Scientist: The target is a response regulatory domain-containing protein.

Target sequence: MKILIIEDEDNLRKTLATSLEKERFIVEHAPDFQTALSKLNDYDYDCVLLDIMLPDGNGLTLLQELKKMHKKESVIIISAKDSLEDKVYGLDVGADDYLAKPFHLAELHARVKSVIRRKQNEGELKIEVENLKVYPDRHSAFVGEQELTLNRKEFDLLYYFVTNPGRLIHKGTLAEAVWGDCIDQADSYDFIYSQVKNLRKKMKLAGALPEIRAVYGFGYKMCYGNSSTENEK

Starting binder: MLSEEELREYYIKEMKEIKKKFEEIYEEYGDDEEFSDEDFEKMQKLMEEFKNRENYSNEEIDQLKDDMDFYMQKVGDRKYKYEKNR

Predicted starting complex, target first:
Amino acid sequence: MKILIIEDEDNLRKTLATSLEKERFIVEHAPDFQTALSKLNDYDYDCVLLDIMLPDGNGLTLLQELKKMHKKESVIIISAKDSLEDKVYGLDVGADDYLAKPFHLAELHARVKSVIRRKQNEGELKIEVENLKVYPDRHSAFVGEQELTLNRKEFDLLYYFVTNPGRLIHKGTLAEAVWGDCIDQADSYDFIYSQVKNLRKKMKLAGALPEIRAVYGFGYKMCYGNSSTENEK
Amino acid sequence: MLSEEELREYYIKEMKEIKKKFEEIYEEYGDDEEFSDEDFEKMQKLMEEFKNRENYSNEEIDQLKDDMDFYMQKVGDRKYKYEKNR
Repeated sequence: MKILIIEDEDNLRKTLATSLEKERFIVEHAPDFQTALSKLNDYDYDCVLLDIMLPDGNGLTLLQELKKMHKKESVIIISAKDSLEDKVYGLDVGADDYLAKPFHLAELHARVKSVIRRKQNEGELKIEVENLKVYPDRHSAFVGEQELTLNRKEFDLLYYFVTNPGRLIHKGTLAEAVWGDCIDQADSYDFIYSQVKNLRKKMKLAGALPEIRAVYGFGYKMCYGNSSTENEK
Repeated sequence: MLSEEELREYYIKEMKEIKKKFEEIYEEYGDDEEFSDEDFEKMQKLMEEFKNRENYSNEEIDQLKDDMDFYMQKVGDRKYKYEKNR
């Protein structure tokens, strides 16, 4: 297991490296943005520990470059910024976890092991729910052999549902996940109702077995087609 | 993959489920003038259209299903807010 630590503060970087090496990780260092980018271009890692505040750049820009390069490393953001807004923002950019300074080393180790274990178990270029196939790297979806013609919001909604099958999801949660909006800023959920309606129609016309069901007054749930006896009620 | 007739029957099944959910709300709040609003009144009108659905084209059924789903969402939102403020 190979970890890249991207942190400009020498004492912290060395402390993190020493503690992770005791856990038998292979550890590499980058004290700045340019060194980190060079290493990420040349090598693959299982996990990246990323400080947002780098002397020559913004660590979130580096995370965006990683996603653009289609690299599969698990990313944990480490930052002195600990507000809920900062945590949500870092995860929205695409980090796998967020850890505010100061933190306990045992917590860091648990989070590193957790994100690596999740990524290894996924191994995924494709998500399947019955006859529905979703390819997140390509932003494409199929029902059997038929490709769905989805706009970006329809695809992002579908992706959220297929990663949470059978789970009842609040419409405010959908709004934040797909549009990045705060629930308190929305006077009405009409835009969600319209987009989910369009997605549901496209899925149904293509013959998708899973269905997105409304739970009026709350949100939506993706249900399995042939195993969903609860829908009879 | 569904034929037009299969899609029509699917939409009718979905609208029957919506109707059942609306009837539950109507039983509880139908006589409550403080609860009633434009969306609730529109949903009642849609219930009458559903009653007469046999004469509707497939396009009219599609539109009716969209309208019933939308206004049931609005009625559900109204119910949630109303109960939270009581």

Colleague: Every structure and binding effect here is a computed prediction, presumably a reasonable guess, but not a measurement.

Scientist: The first trial is F70E. The binder's Phe70, in helix 3, rests against the target's Asp190 and Tyr193. What happens?

Colleague: It is predicted to diminish binding sharply, and no reliable complex emerges. Glutamate probably sacrifices hydrophobic contact with Tyr193 and repels Asp190.

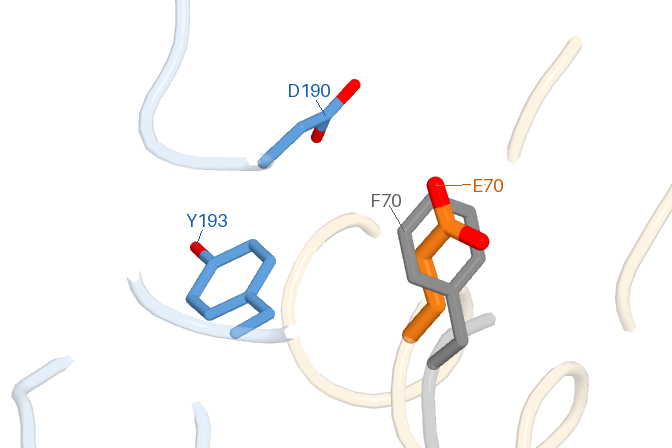
F70E beside the target's Asp190 and Tyr193, with the old side chain gray, the new one orange and target residues blue. The close-ups each come from a single predicted structure, whose polar contacts are dashed; the description keeps to bonds found in a majority of the models.

Scientist: What about Y11G with K74F? The binder's Tyr11, in helix 1, grazes the target's Lys201, while Lys74, in helix 3, forms a salt bridge with Asp190.

Colleague: That pair scores far below the start, with an uncertain placement. Phenylalanine cannot keep the bridge and glycine may weaken the helix, so either could be responsible.

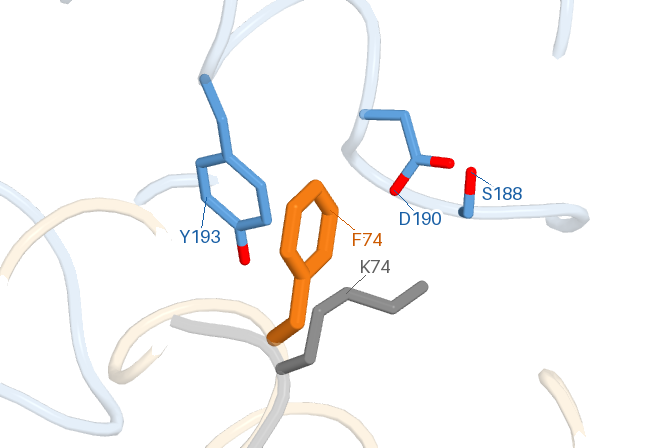
K74F near the target's Ser188, Asp190 and Tyr193.

Scientist: And Y10R? Tyr10, in binder helix 1, touches the target's Lys204 and hydrogen-bonds to Glu211.

Colleague: It is a much poorer predicted binder. Arg10 pairs with the target's Glu211 and touches Thr229, but the binder shifts, losing its salt bridges from Glu14 to Arg200 and Asp62 to Lys201. A positive charge may sit badly near Lys204.

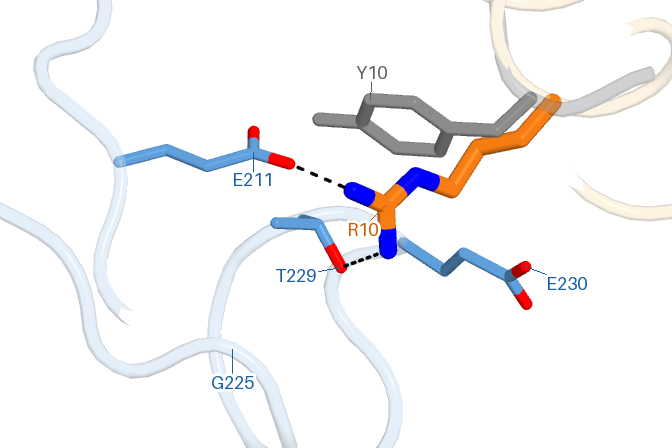
Y10R with the target's Glu211, Thr229 and Glu230, the old binder laid onto the new pose.

Scientist: Next come Y10G and F70L, replacing the binder rings that meet Lys204 and Glu211, and Asp190 and Tyr193, respectively.

Colleague: This variant is predicted to bind more weakly. Gly10 makes no lasting contact, and Leu70 keeps only the target's Tyr193. Both cover less surface, which may explain the decline.

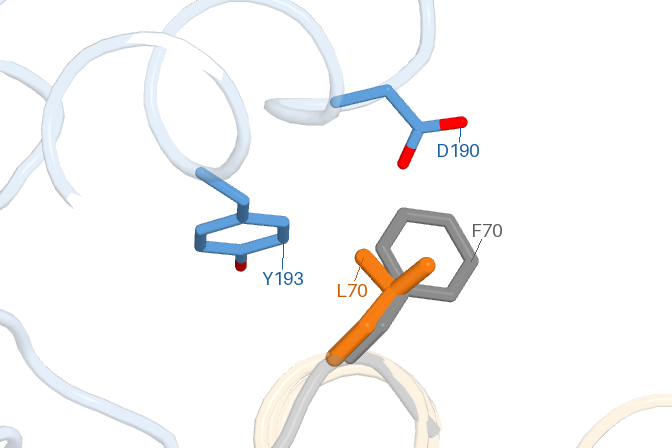
F70L beside the target's Asp190 and Tyr193.

Scientist: How do E17D and K74R fare? The binder's Glu17, in helix 1, has no steady partner, and Lys74 bridges to Asp190.

Colleague: They score about level with the start, which remains the best design so far. Asp17 stays unengaged and Arg74 keeps the bridge, suggesting that either positive side chain serves there.

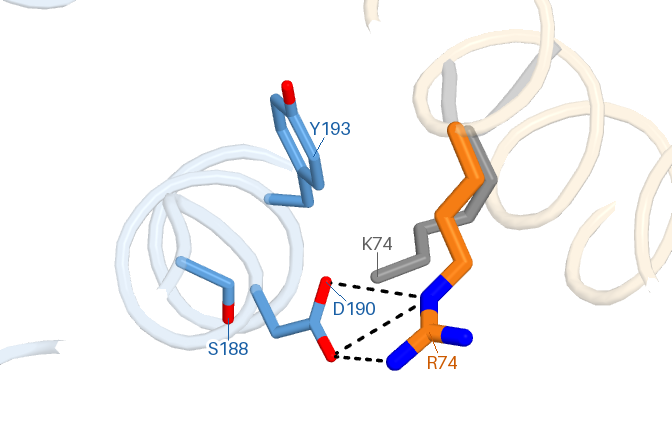
K74R near the target's Ser188, Asp190 and Tyr193.

Scientist: Then I18F with K74H? Ile18, in binder helix 1, leans on the target's Tyr216, and Lys74 again starts paired with Asp190.

Colleague: Together they are predicted to diminish binding greatly, leaving no dependable arrangement. Histidine is shorter and mostly neutral, and phenylalanine might crowd Tyr216, but their effects can't be separated.

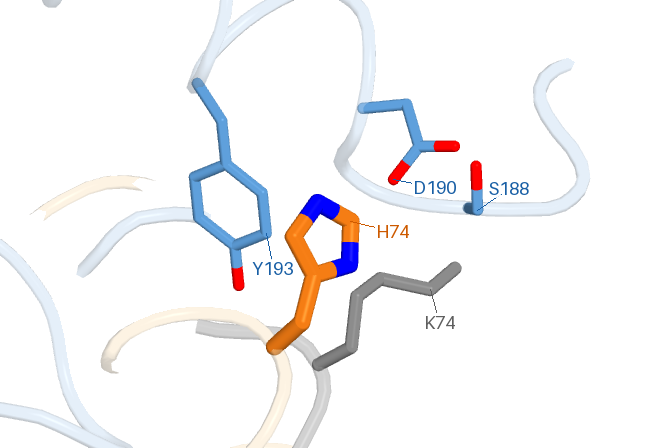
K74H near the target's Ser188, Asp190 and Tyr193.

Scientist: Consider Y10I and Q73M. Besides Tyr10's contacts with Lys204 and Glu211, this involves Gln73 in binder helix 3, which touches the target's Tyr193 and Tyr216 and hydrogen-bonds to Tyr220.

Colleague: The result scores far below the start. Ile10 only brushes Lys204, which the binder's Leu2 also stops touching. Met73 meets all three tyrosines, but both mutations give up a hydrogen bond, a plausible cost.

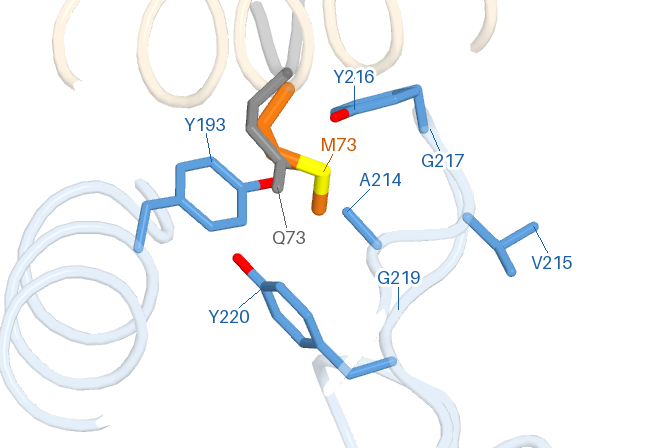
Q73M among the target's Tyr193, Tyr216 and Tyr220.

Scientist: What about M1F with E17S? Met1, in the binder's opening loop, contacts the target's Ala206, and Glu17 has no regular contact.

Colleague: That makes a poorer predicted binder. Phe1 lies against the target's Gln146 instead, and Ser17 stays free. These contacts don't clearly explain the drop.

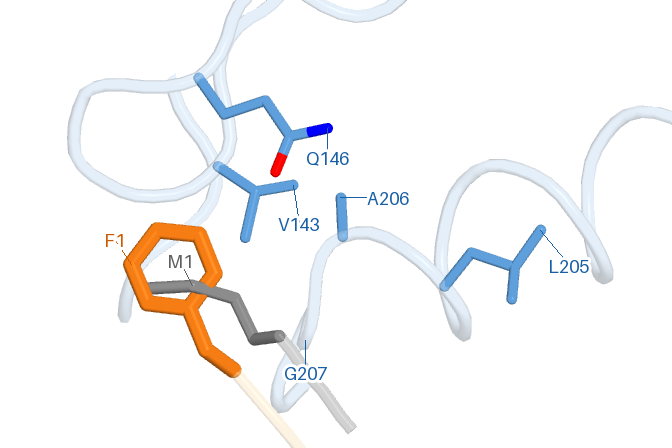
M1F near the target's Gln146, Leu205 and Ala206.

Scientist: Suppose M1F, at that Ala206 contact, comes with E14M. Glu14, in binder helix 1, forms a salt bridge with the target's Arg200.

Colleague: Predicted binding is far weaker, and the binder has no trustworthy position. The other Phe1 variant keeps one, which casts suspicion on the lost bridge without isolating it.

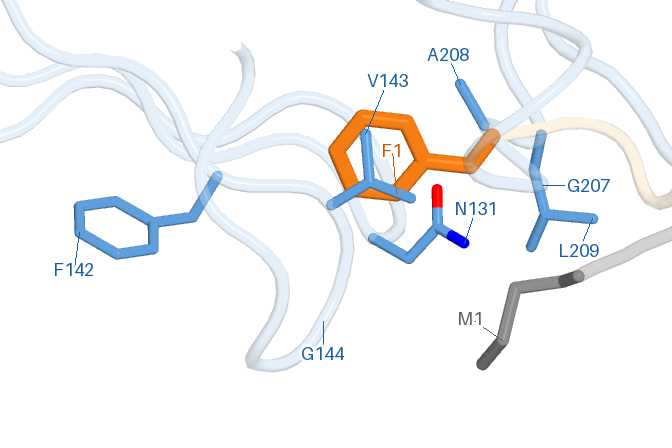
M1F near the target's Val143, Gly207 and Leu209, the variant laid onto the earlier design's pose.

Scientist: Now K65W and D66Q, in binder helix 3. Lys65 sits near the target's like-charged Arg200, while Asp66 touches Lys197 and bridges to Lys201.

Colleague: Predicted binding is essentially unchanged, so neither is kept. Trp65 lies along Lys197 and Lys201, and Gln66 hydrogen-bonds to Lys197. Those gains and the relieved repulsion may offset losing the bridge and Tyr10's hydrogen bond.

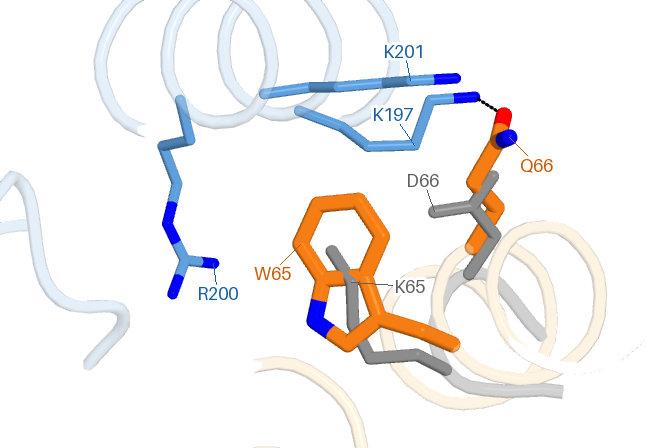
K65W and D66Q with the target's Lys197, Arg200 and Lys201.

Scientist: And M72F alone? Met72, in binder helix 3, rests on the target's Tyr216.

Colleague: It scores far below the start, without a credible complex. A rigid ring probably cannot fit where flexible methionine does.

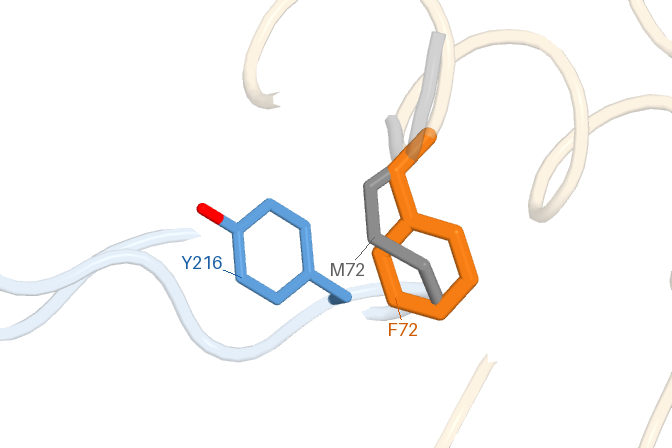
M72F beside the target's Tyr216.

Scientist: What does Q73H do to the binder glutamine that touches Tyr193 and Tyr216 and hydrogen-bonds to Tyr220?

Colleague: It is predicted to boost binding, giving a new best design so far. His73 nestles against all three target tyrosines and retains the hydrogen bond. A polar ring seems to satisfy both needs.

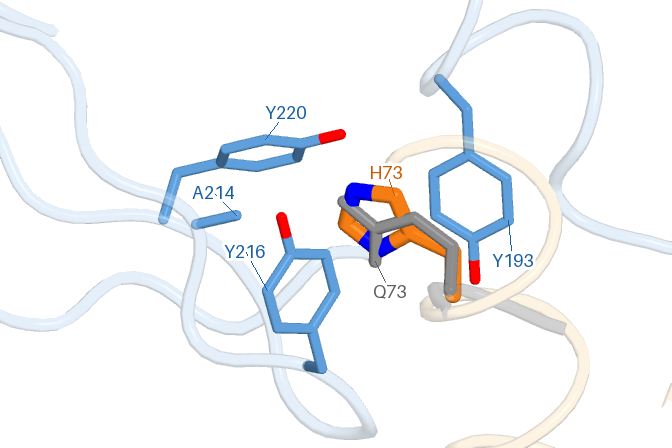
Q73H among the target's Tyr193, Tyr216 and Tyr220.

Scientist: With His73 carried forward, what about Y10R? Tyr10 still touches the target's Lys204 and hydrogen-bonds to Glu211.

Colleague: It is predicted to bind much more weakly than the best design so far. Arg10 finds no stable partner, though the binder's Leu7 and Tyr11 now reach Lys204. Arginine again seems a poor substitute for a ring beside that lysine.

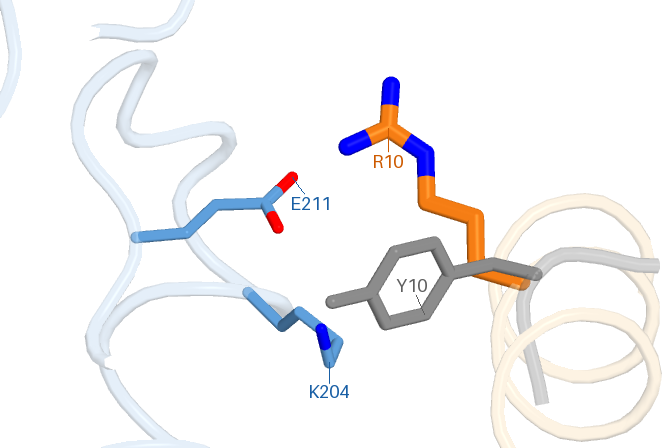
Y10R near the target's Lys204 and Glu211.

Scientist: Next are K65Y and F70M. The binder's Lys65 now just skims the target's Lys201, and Phe70 covers Asp190 and Tyr193.

Colleague: This scores above the best design so far, and both mutations stay. Tyr65 hydrogen-bonds to the target's Arg200 and lies against Lys201, while Met70 keeps both of phenylalanine's partners. The binder's Leu2 also gains a backbone hydrogen bond with the target's Leu205. Removing a positive charge from this basic patch plausibly helps, though neither mutation is tested alone.

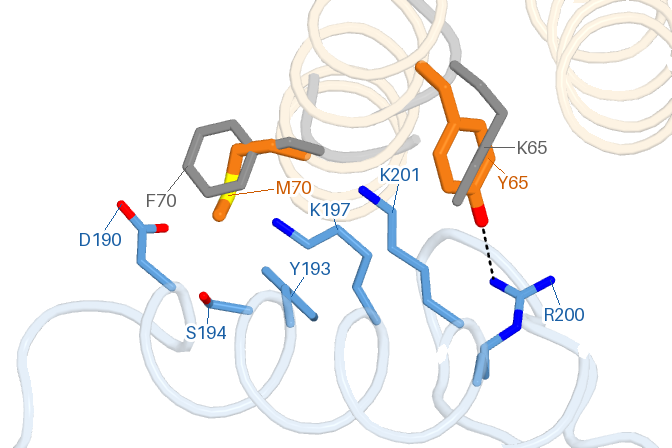
K65Y and F70M with the target's Asp190, Tyr193, Arg200 and Lys201.

Scientist: From there, how about Y10I and H73E? The binder's Tyr10 touches Lys204, and His73 sits among the three tyrosines, bonded to Tyr220.

Colleague: They are predicted to diminish binding. Ile10 keeps Lys204. Glu73 bridges to the target's Lys171 and hydrogen-bonds to Gly217's backbone, but retains only Tyr193 of the three. The binder's Glu14 and Tyr65 also release Arg200. The new polar contacts apparently don't repay those losses.

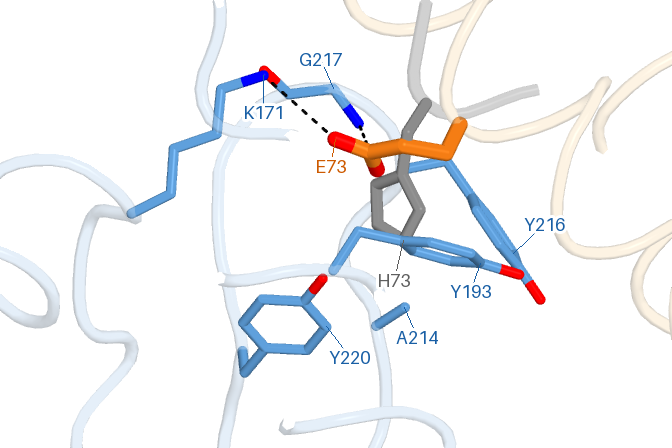
H73E with the target's Lys171, Tyr193, Gly217 and Tyr220.

Scientist: And Y10W with G76A? Tyr10 rests on the target's Lys204, and Gly76, in binder helix 3, hardly reaches Tyr216 and Gly217.

Colleague: That is a better predicted binder than the best design so far, and replaces it. Trp10 holds the Lys204 contact and Ala76 settles against Tyr216, although the binder's Asp69 loses its bridge to Arg200. A broader ring, the added methyl or alanine's helix preference could each contribute.

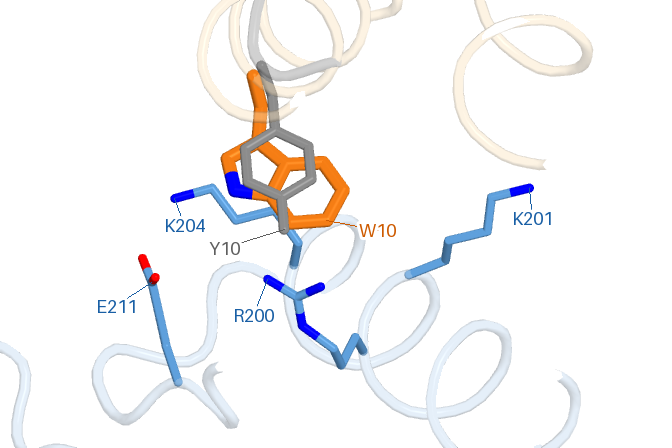
Y10W near the target's Arg200, Lys201, Lys204 and Glu211.

Scientist: Which design is best overall?

Colleague: The one carrying Y10W, K65Y, F70M, Q73H and G76A. It scores far above the start, with a confidently predicted interface.

Final sequence: MLSEEELREWYIKEMKEIKKKFEEIYEEYGDDEEFSDEDFEKMQKLMEEFKNRENYSNEEIDQLYDDMDMYMHKVADRKYKYEKNR

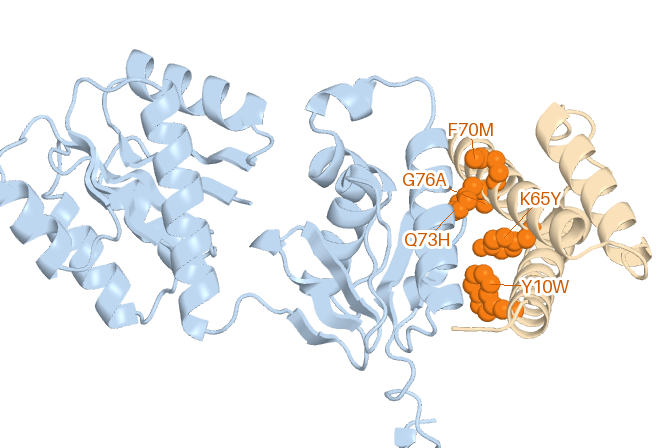
The final complex, target pale blue and binder pale orange, with side chains that differ from the start as orange spheres.

Scientist: So what does this target want from a binder?

Colleague: The predictions favor a snug fit to its tyrosines: binder His73 among Tyr193, Tyr216 and Tyr220, with Ile18, Met72 and Ala76 around Tyr216, and hydrophobic Met70 against Tyr193. Along its basic helix, they favor aromatic residues at binder positions 10 and 65, with acidic Glu14, Asp62 and Asp66 facing Arg200, Lys201 and Lys197. The target's Asp190 suits lysine or arginine at 74, and its Lys171 pairs with binder Asp77.

The clearest things to avoid are arginine at 10, glutamate at 70 and phenylalanine at 72. Paired mutations also suggest, less firmly, keeping the charges at 14 and 74 and the hydrogen bond from position 73 to Tyr220.